# A Minibinder Against a Methylobacterium DUF29 Protein

Let's begin with a tryptophan. It sits on a helix of our target, the DUF29 domain-containing protein from Methylobacterium, with a leucine beside it and a glycine about one turn away. Facing it is a helical minibinder of 64 residues. Every structure and binding effect we discuss is a computed prediction, and none has been measured.

Here is the target: MVEPAPGTPAALVRRLLANLLKAALTADDRHSLAWRQEARRIRSQLMANPSALERLKIDGLWWLAIGDAEAPELRAEEKMIEWGQPKICPITIAEISASDFDVDRAVQHLRETAATG

And here is the starting binder: PSLFEEAVKALPKGAQGFARAVREEAKKIKDPKKRKEALTDVKEMLLAALEYTAEEVDKILLEQ

Here is the predicted structure of the unmutated complex.
């Protein structure tokens, strides 16, 4: 799935979450690295105007990101593992905005969530 | 089909369930300001997924 050029803060958060989730769910280290790098790029874009994040609701965007990460074509190509979907996004807007936000830590958090369901 | 259902069917299936649930709860709210606040997750979802304008989303969400 090809995303359009960088768009609204909501679209960027959706893309960020999708890349973090794909990085967490793949058994392929090369794909995981690529998705982490994209997540870093997107988070940098969001932080160019961090005030735009303050009022965003994340749980709807999380469900869109789940759909992006669970696309059937990705499972066939990307060696995605099975997981239990959290109903509520495990990462908050405040966490994304924090000066100490770390993509590898976020991916690890999502992997731990996937392991427990 | 309604404007809401047309828009929602274009979302991934998990997102459709979430959108419908939030809208059903919002319909119970009589205060227009509070109802709009309750619909914010769905509005953000439609703007992110389907590239509607804010005006189009407001029209979709005000439909009965």
């Amino acid at each position: 799935m090809v995303e359009p050029a960088p768009g609204t803060p909501a679209a960027l958060v959706r893309r960020l979450l999708a890349n973090l989730l794909k990085a967490a769910l793949t058994a392929d280290d090369r794909h995981s690295l690529a998705w982490r790098q994209e997540a870093r790029r997107i988070r940098s874009q969001l932080m160019a105007n961090p005030s735009a994040l303050e009022r965003l609701k994340i749980d709807g965007l999380w469900w869109l990101a789940i759909g992006d990460a669970e696309a059937p074509e990705l499972r066939a190509e990307e060696k995605m593992i099975e997981w239990g979907q959290p109903k509520i996004c495990p990462i908050t807007i405040a966490e994304i905005s924090a000066s100490d936000f770390d993509v590898d830590r976020a991916v690890q958090h999502l992997r731990e969530t996937a392991a427990t369901g | 089909p309604s404007l809401f259902e047309e828009a929602v069917k274009a979302l991934p299936k998990g997102a459709q369930g979430f959108a419908r649930a939030v809208r059903e709860e919002a319909k119970k709210i009589k205060d227009p300001k509070k109802r709009k606040e309750a619909l914010t997750d769905v509005k953000e979802m439609l703007l992110a997924a389907l590239e509607y304008t804010a005006e189009e989303v407001d029209k979709i969400l005000l439909e009965q």

From the binder's second helix, A15 and F18 lean against that tryptophan, target W63. Along its third helix, T40 and D41 meet target K57, while M45 and A49 reach target L64. Each candidate makes one or more swaps in the binder and is compared with the running best, which it replaces only if it ranks higher.

## The second helix and the binder's loops

We start with F18→V, which ranks lower than the starting design. The phenylalanine lies across target D59, G60 and W63, and with valine the complex cannot be modelled reliably. Glycine has no side chain, so G60 leaves room for a broad ring that valine is probably too short to replace.

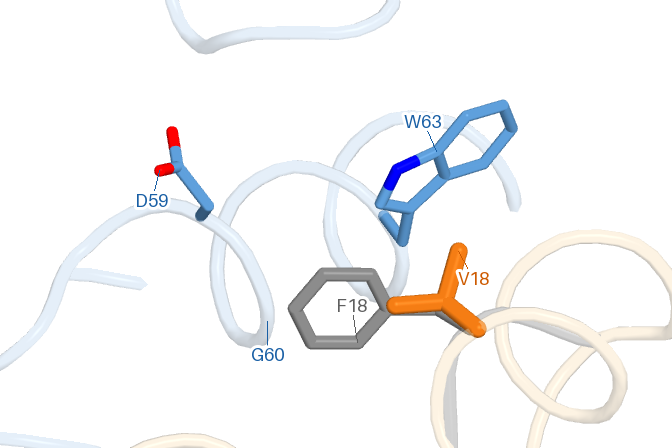
Binder F18→V is laid onto the earlier pose near target D59, G60 and W63, with the old side chain gray, the new one orange and the target's residues blue. These views use one predicted model apiece and draw its polar contacts as dashes; the description keeps to bonds found in a majority of the models.

Next comes P1→S + E51→P, and it comes out ahead in the prediction. Neither original residue has a lasting contact with the target, nor does the serine. The new proline just grazes target M1 and V2, and binder P12 loses its contact with target G67. Proline may stiffen its loop, but the contacts do not explain the gain, and we cannot credit either swap alone. Both go into the running best.

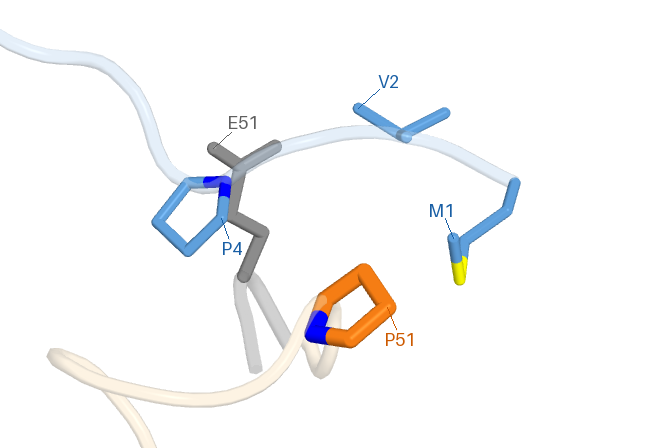
Binder E51→P is shown with target M1, V2 and P4.

On that background, F18→I scores far below the running best. The ring that covers target D59, G60 and W63 is gone, and no dependable pose emerges. Isoleucine is also hydrophobic, so the site seems to care about shape as well.

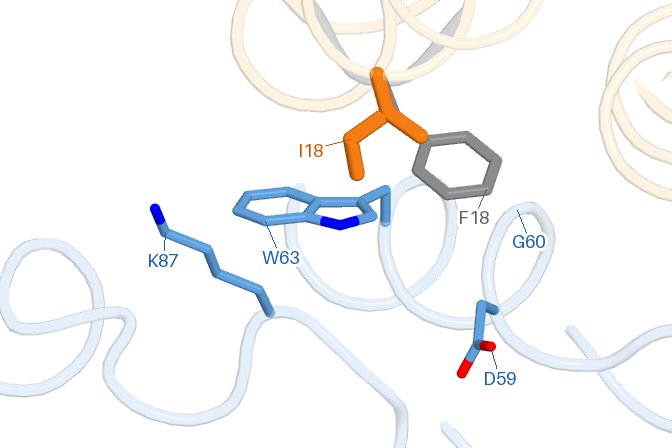
Binder F18→I is overlaid on the earlier pose beside target D59, G60, W63 and K87.

F18→V, tried on this same background, is predicted to diminish binding sharply. Without the ring against target W63, the binder's placement is again uncertain. Valine and isoleucine both branch next to the backbone, which may also make them less comfortable in this helix.

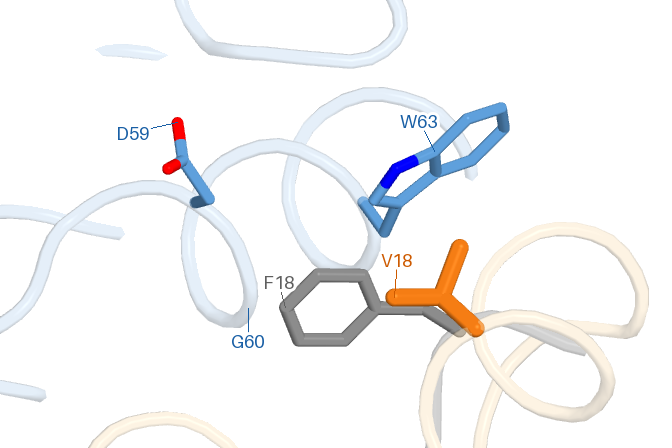
Binder F18→V is set on the earlier pose with target D59, G60 and W63.

## Around target W63 and L64

Now take G14→E + A48→K. This candidate ranks far lower. In the running best, G14 brushes target W63 and the backbone of A48 hydrogen-bonds to target R14; after the swaps, we have no trustworthy pose. Two tiny residues have become long and charged, so crowding is plausible at either position.

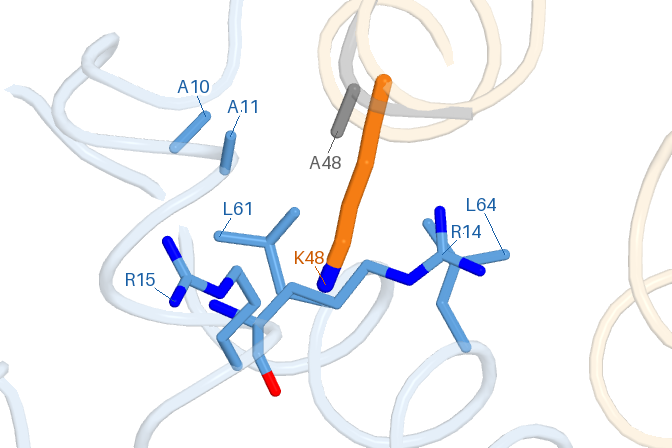
Binder A48→K is laid onto the earlier pose among target A10, R14, R15, L61 and L64.

With P12→W, the prediction puts the candidate far behind. The proline rests on target L64 from a binder loop, whereas the tryptophan variant has no clear placement. The large ring may not fit, or the loop may depend on the backbone restraint that proline supplies.

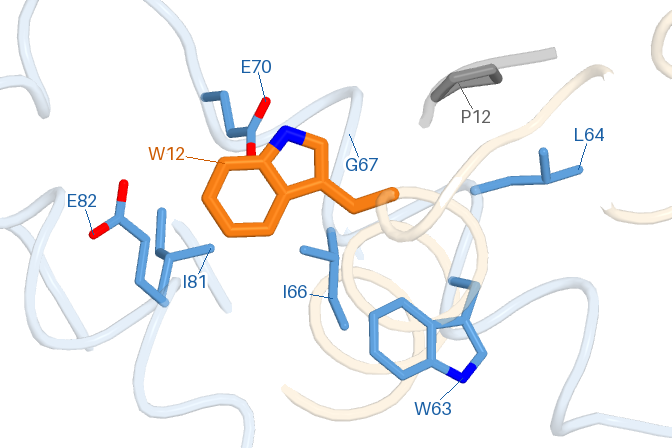
Binder P12→W is overlaid on the earlier pose near target W63, L64, G67 and E70.

M45→N is predicted to be very harmful. Methionine stretches over target G60 and L64, and asparagine yields no reliable complex. A short, polar amide likely makes a poor cover for this nonpolar patch, where it would shed water and find few hydrogen bonds in return.

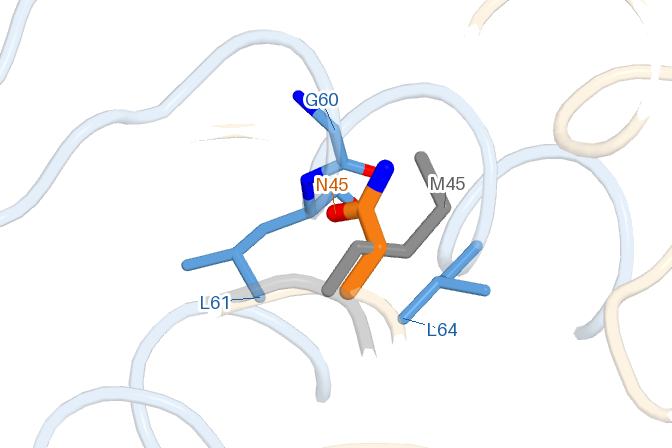
Binder M45→N is placed on the earlier pose beside target G60, L61 and L64.

## The third helix near target K57

Consider D41→E, which scores far below the running best. The aspartate sits against target K57 and D59 and hydrogen-bonds to the backbone of target G60, despite the nearby negative charge of D59. With glutamate, the pose becomes uncertain. Since the charge is unchanged, length is the likely problem: one more carbon may carry the carboxylate past its backbone partner.

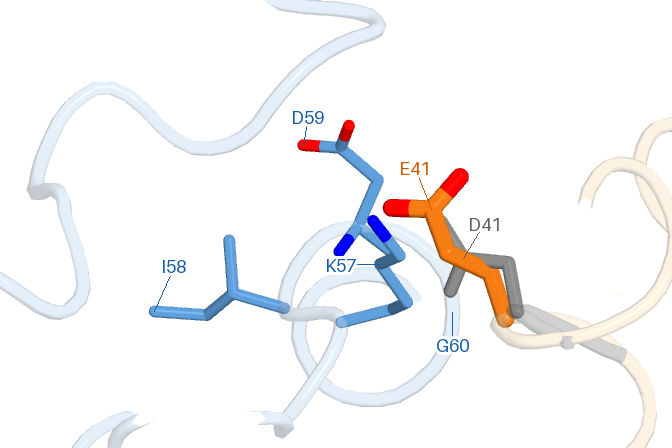
Binder D41→E is laid onto the earlier pose with target K57, I58, D59 and G60.

Next door, T40→D is predicted to boost binding. Both threonine and aspartate lie against target K57, but aspartate brings a negative charge that plausibly attracts the lysine. Binder E44 also picks up a contact with target L61. We carry D40 forward.

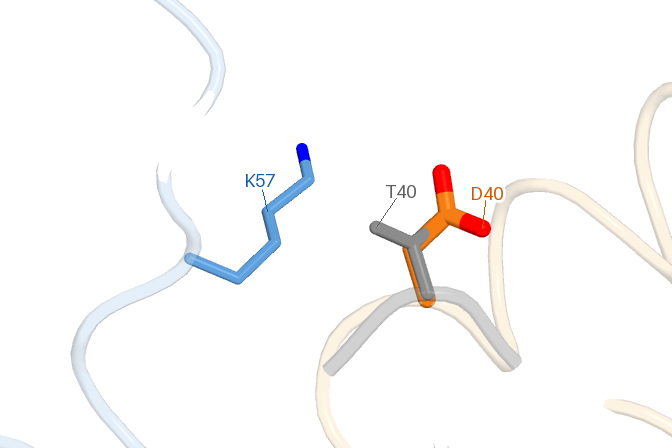
Binder T40→D appears beside target K57.

One turn along the helix, E44→T ranks higher. Glutamate touches target A10, L56 and L61; threonine keeps L61 and trades the other two for target K57. Its compact, partly nonpolar side chain may sit better against the leucine and the lysine's carbon chain. T44 joins the running best.

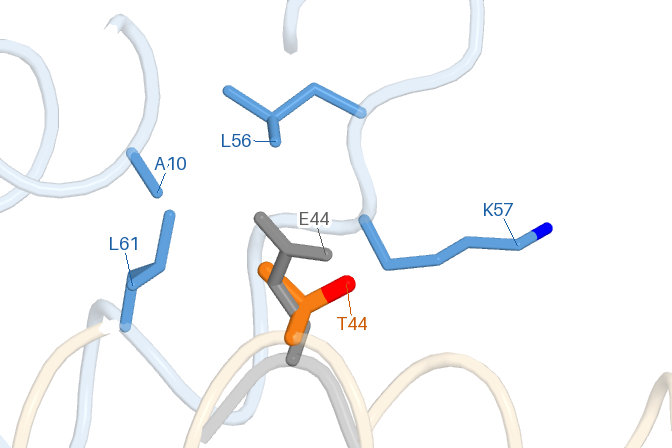
Binder E44→T is shown among target A10, L56, K57 and L61.

## The hydrophobic patch and its border

We return to F18→V, now with D40 and T44 in place, and it comes out far behind in the prediction. Phenylalanine still spans target D59, G60 and W63 in the running best, and valine still gives no dependable pose. The gains on the third helix apparently cannot stand in for the ring.

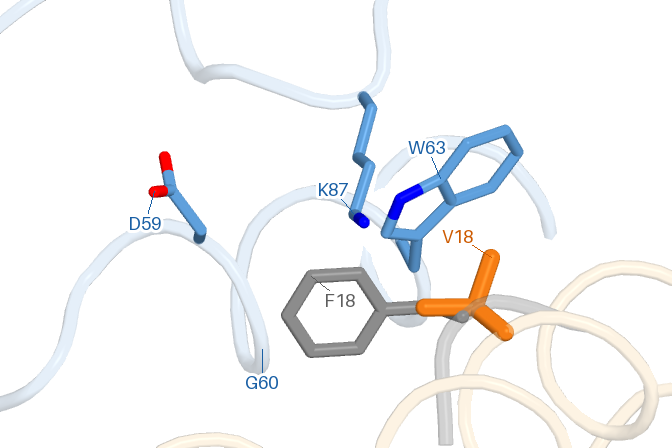
Binder F18→V is shown with target D59, G60, W63 and K87.

A48→R is predicted to diminish binding greatly. Alanine only skims target A10, R14, L61 and L64, and the arginine variant cannot be placed with confidence. Arginine may be too bulky for this space, and target R14 may repel it. That reading fits the earlier lysine candidate too, but here position 48 is tested alone.

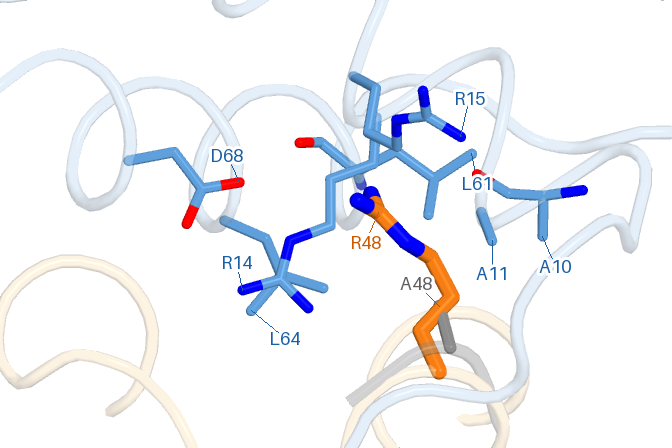
Binder A48→R is overlaid on the earlier pose among target A10, R14, R15, L61 and L64.

Its neighbor's swap, A49→V, ranks lower. Valine meets target L64 just as alanine does, but binder T44 loses touch with target K57. The added bulk may nudge the helix enough to loosen a contact farther along it.

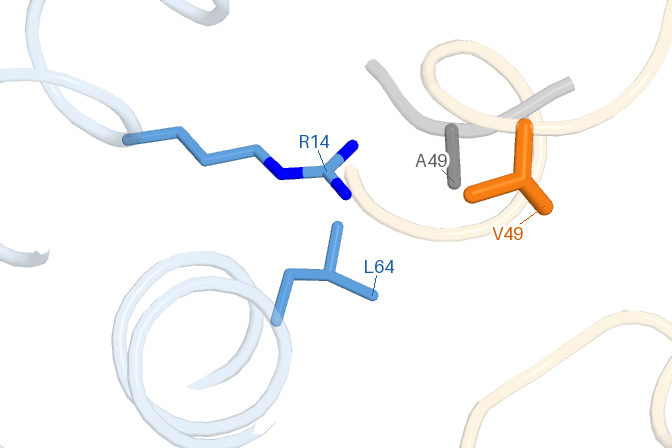
Binder A49→V appears with target R14 and L64.

## Along the third helix

The pair D41→R + M45→L scores far below the running best. There, D41 hydrogen-bonds to the backbone of target D59 and G60, and M45 covers target G60 and L64. The candidate has no reliable pose. Arginine cannot accept hydrogen bonds as aspartate does, which makes it a suspect, but we cannot separate its effect from the leucine's.

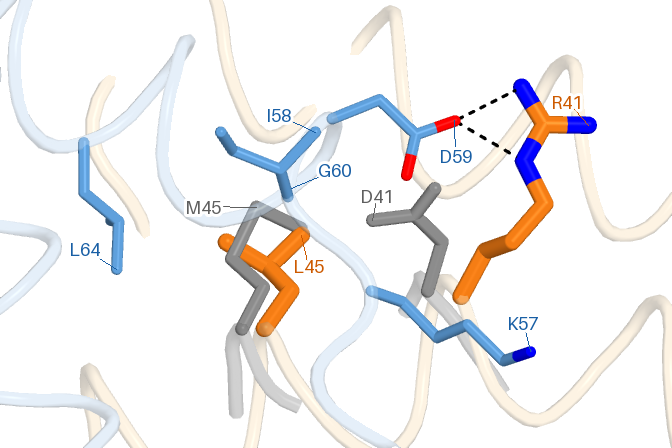
Binder D41→R + M45→L is shown with target K57, I58, D59, G60 and L64.

What about L47→F? It is predicted to be very harmful. Neither leucine nor phenylalanine keeps a consistent contact with the target, although binder T44 loses its contact with target K57. The ring might disturb the binder's own packing, but the contacts do not account for so large a drop.

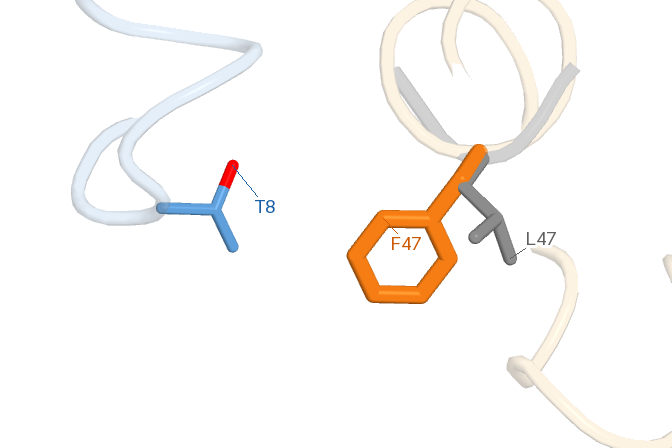
Binder L47→F is drawn with target T8.

D40→W comes out behind in the prediction. Tryptophan still lies against target K57, while binder T44 no longer does. All three residues we have seen at position 40 touch that lysine, so aspartate's advantage probably lies in its charge.

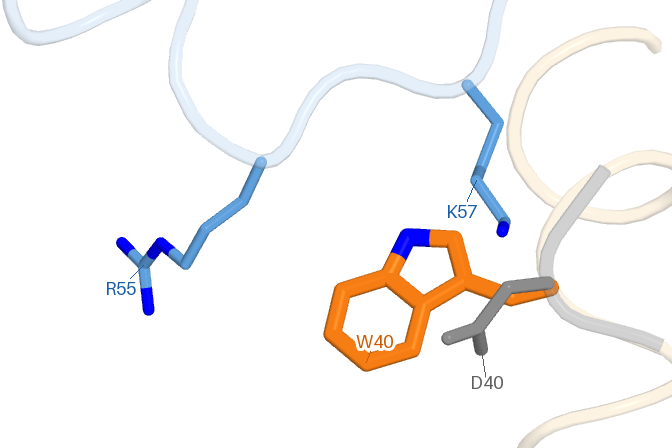
Binder D40→W appears beside target R55 and K57.

For M45→R, the ranking is far lower. Methionine's fit over target G60 and L64 gives way to an uncertain pose. Arginine has the length that asparagine lacks, yet both fare badly, which suggests that this position needs a nonpolar side chain.

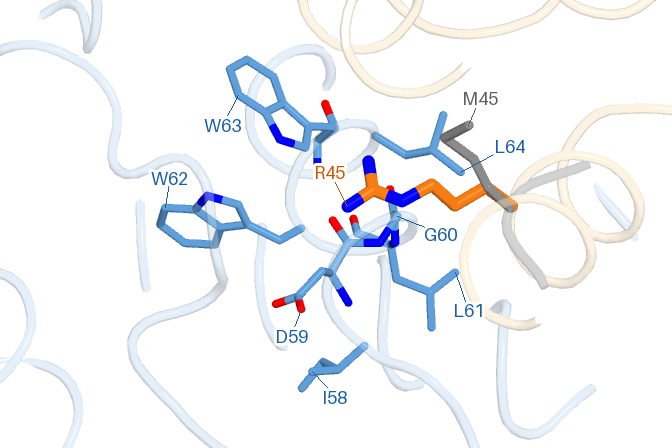
Binder M45→R is laid onto the earlier pose near target D59, G60, L61, W63 and L64.

Now T44→N + P51→A, which is predicted to diminish binding substantially. Asparagine keeps the contact with target L61 and replaces threonine's packing on target K57 with a hydrogen bond to that residue's backbone. Position 51 has no persistent target contact either way. The cost may come from lost packing, a looser loop or both, so a new hydrogen bond is no guarantee of a better candidate.

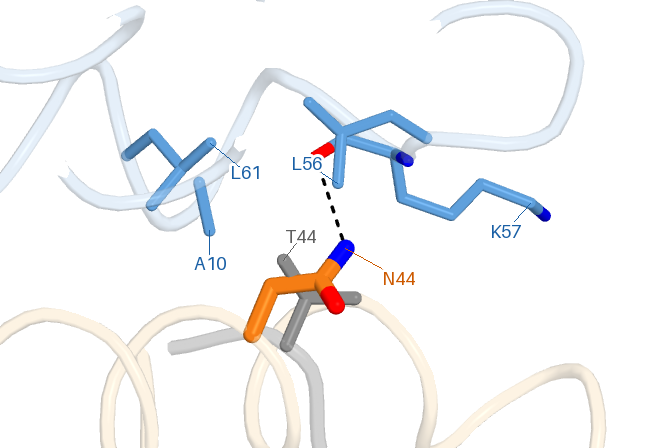
Binder T44→N is shown among target A10, L56, K57 and L61.

A49→I scores far below the running best. Alanine tucks against target L64, while isoleucine leaves the binder without a trustworthy placement. From alanine to valine to isoleucine, the penalty grows with size, as we would expect for a tight space.

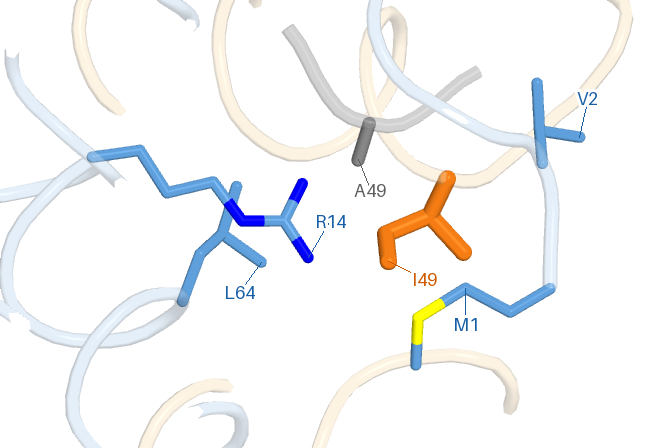
Binder A49→I is overlaid on the earlier pose near target M1, V2, R14 and L64.

## The whole interface

The best design overall carries P1→S + T40→D + E44→T + E51→P. It ranks far higher than the start, and its interface is predicted with confidence.

Here is its sequence: SSLFEEAVKALPKGAQGFARAVREEAKKIKDPKKRKEALDDVKTMLLAALPYTAEEVDKILLEQ

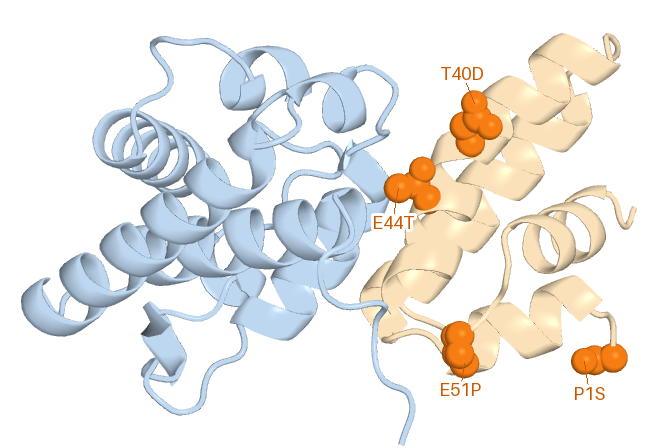
The whole final complex shows the target in pale blue and the binder in pale orange, with side chains that differ from the start as orange spheres.

So what does this target want from a binder? At the center, the predictions favor an aromatic ring at binder position 18, over target G60 and W63, and a nonpolar methionine at 45, over target G60 and L64. They favor a short aspartate at 41 to hydrogen-bond with the backbone of target D59 and G60. Beside target K57, they prefer a negative charge at binder position 40 and a compact threonine at 44, which also reaches target L61.

Around target L64, the predictions favor keeping the binder compact, with proline at 12 and alanine at 48 and 49. They also support keeping leucine at 47 and, less certainly, proline at 51, which is never tested alone. They argue against valine or isoleucine at 18 and 49, a longer side chain at 41, polar or charged residues at 45, long basic ones at 48, and large rings at 12, 40 and 47.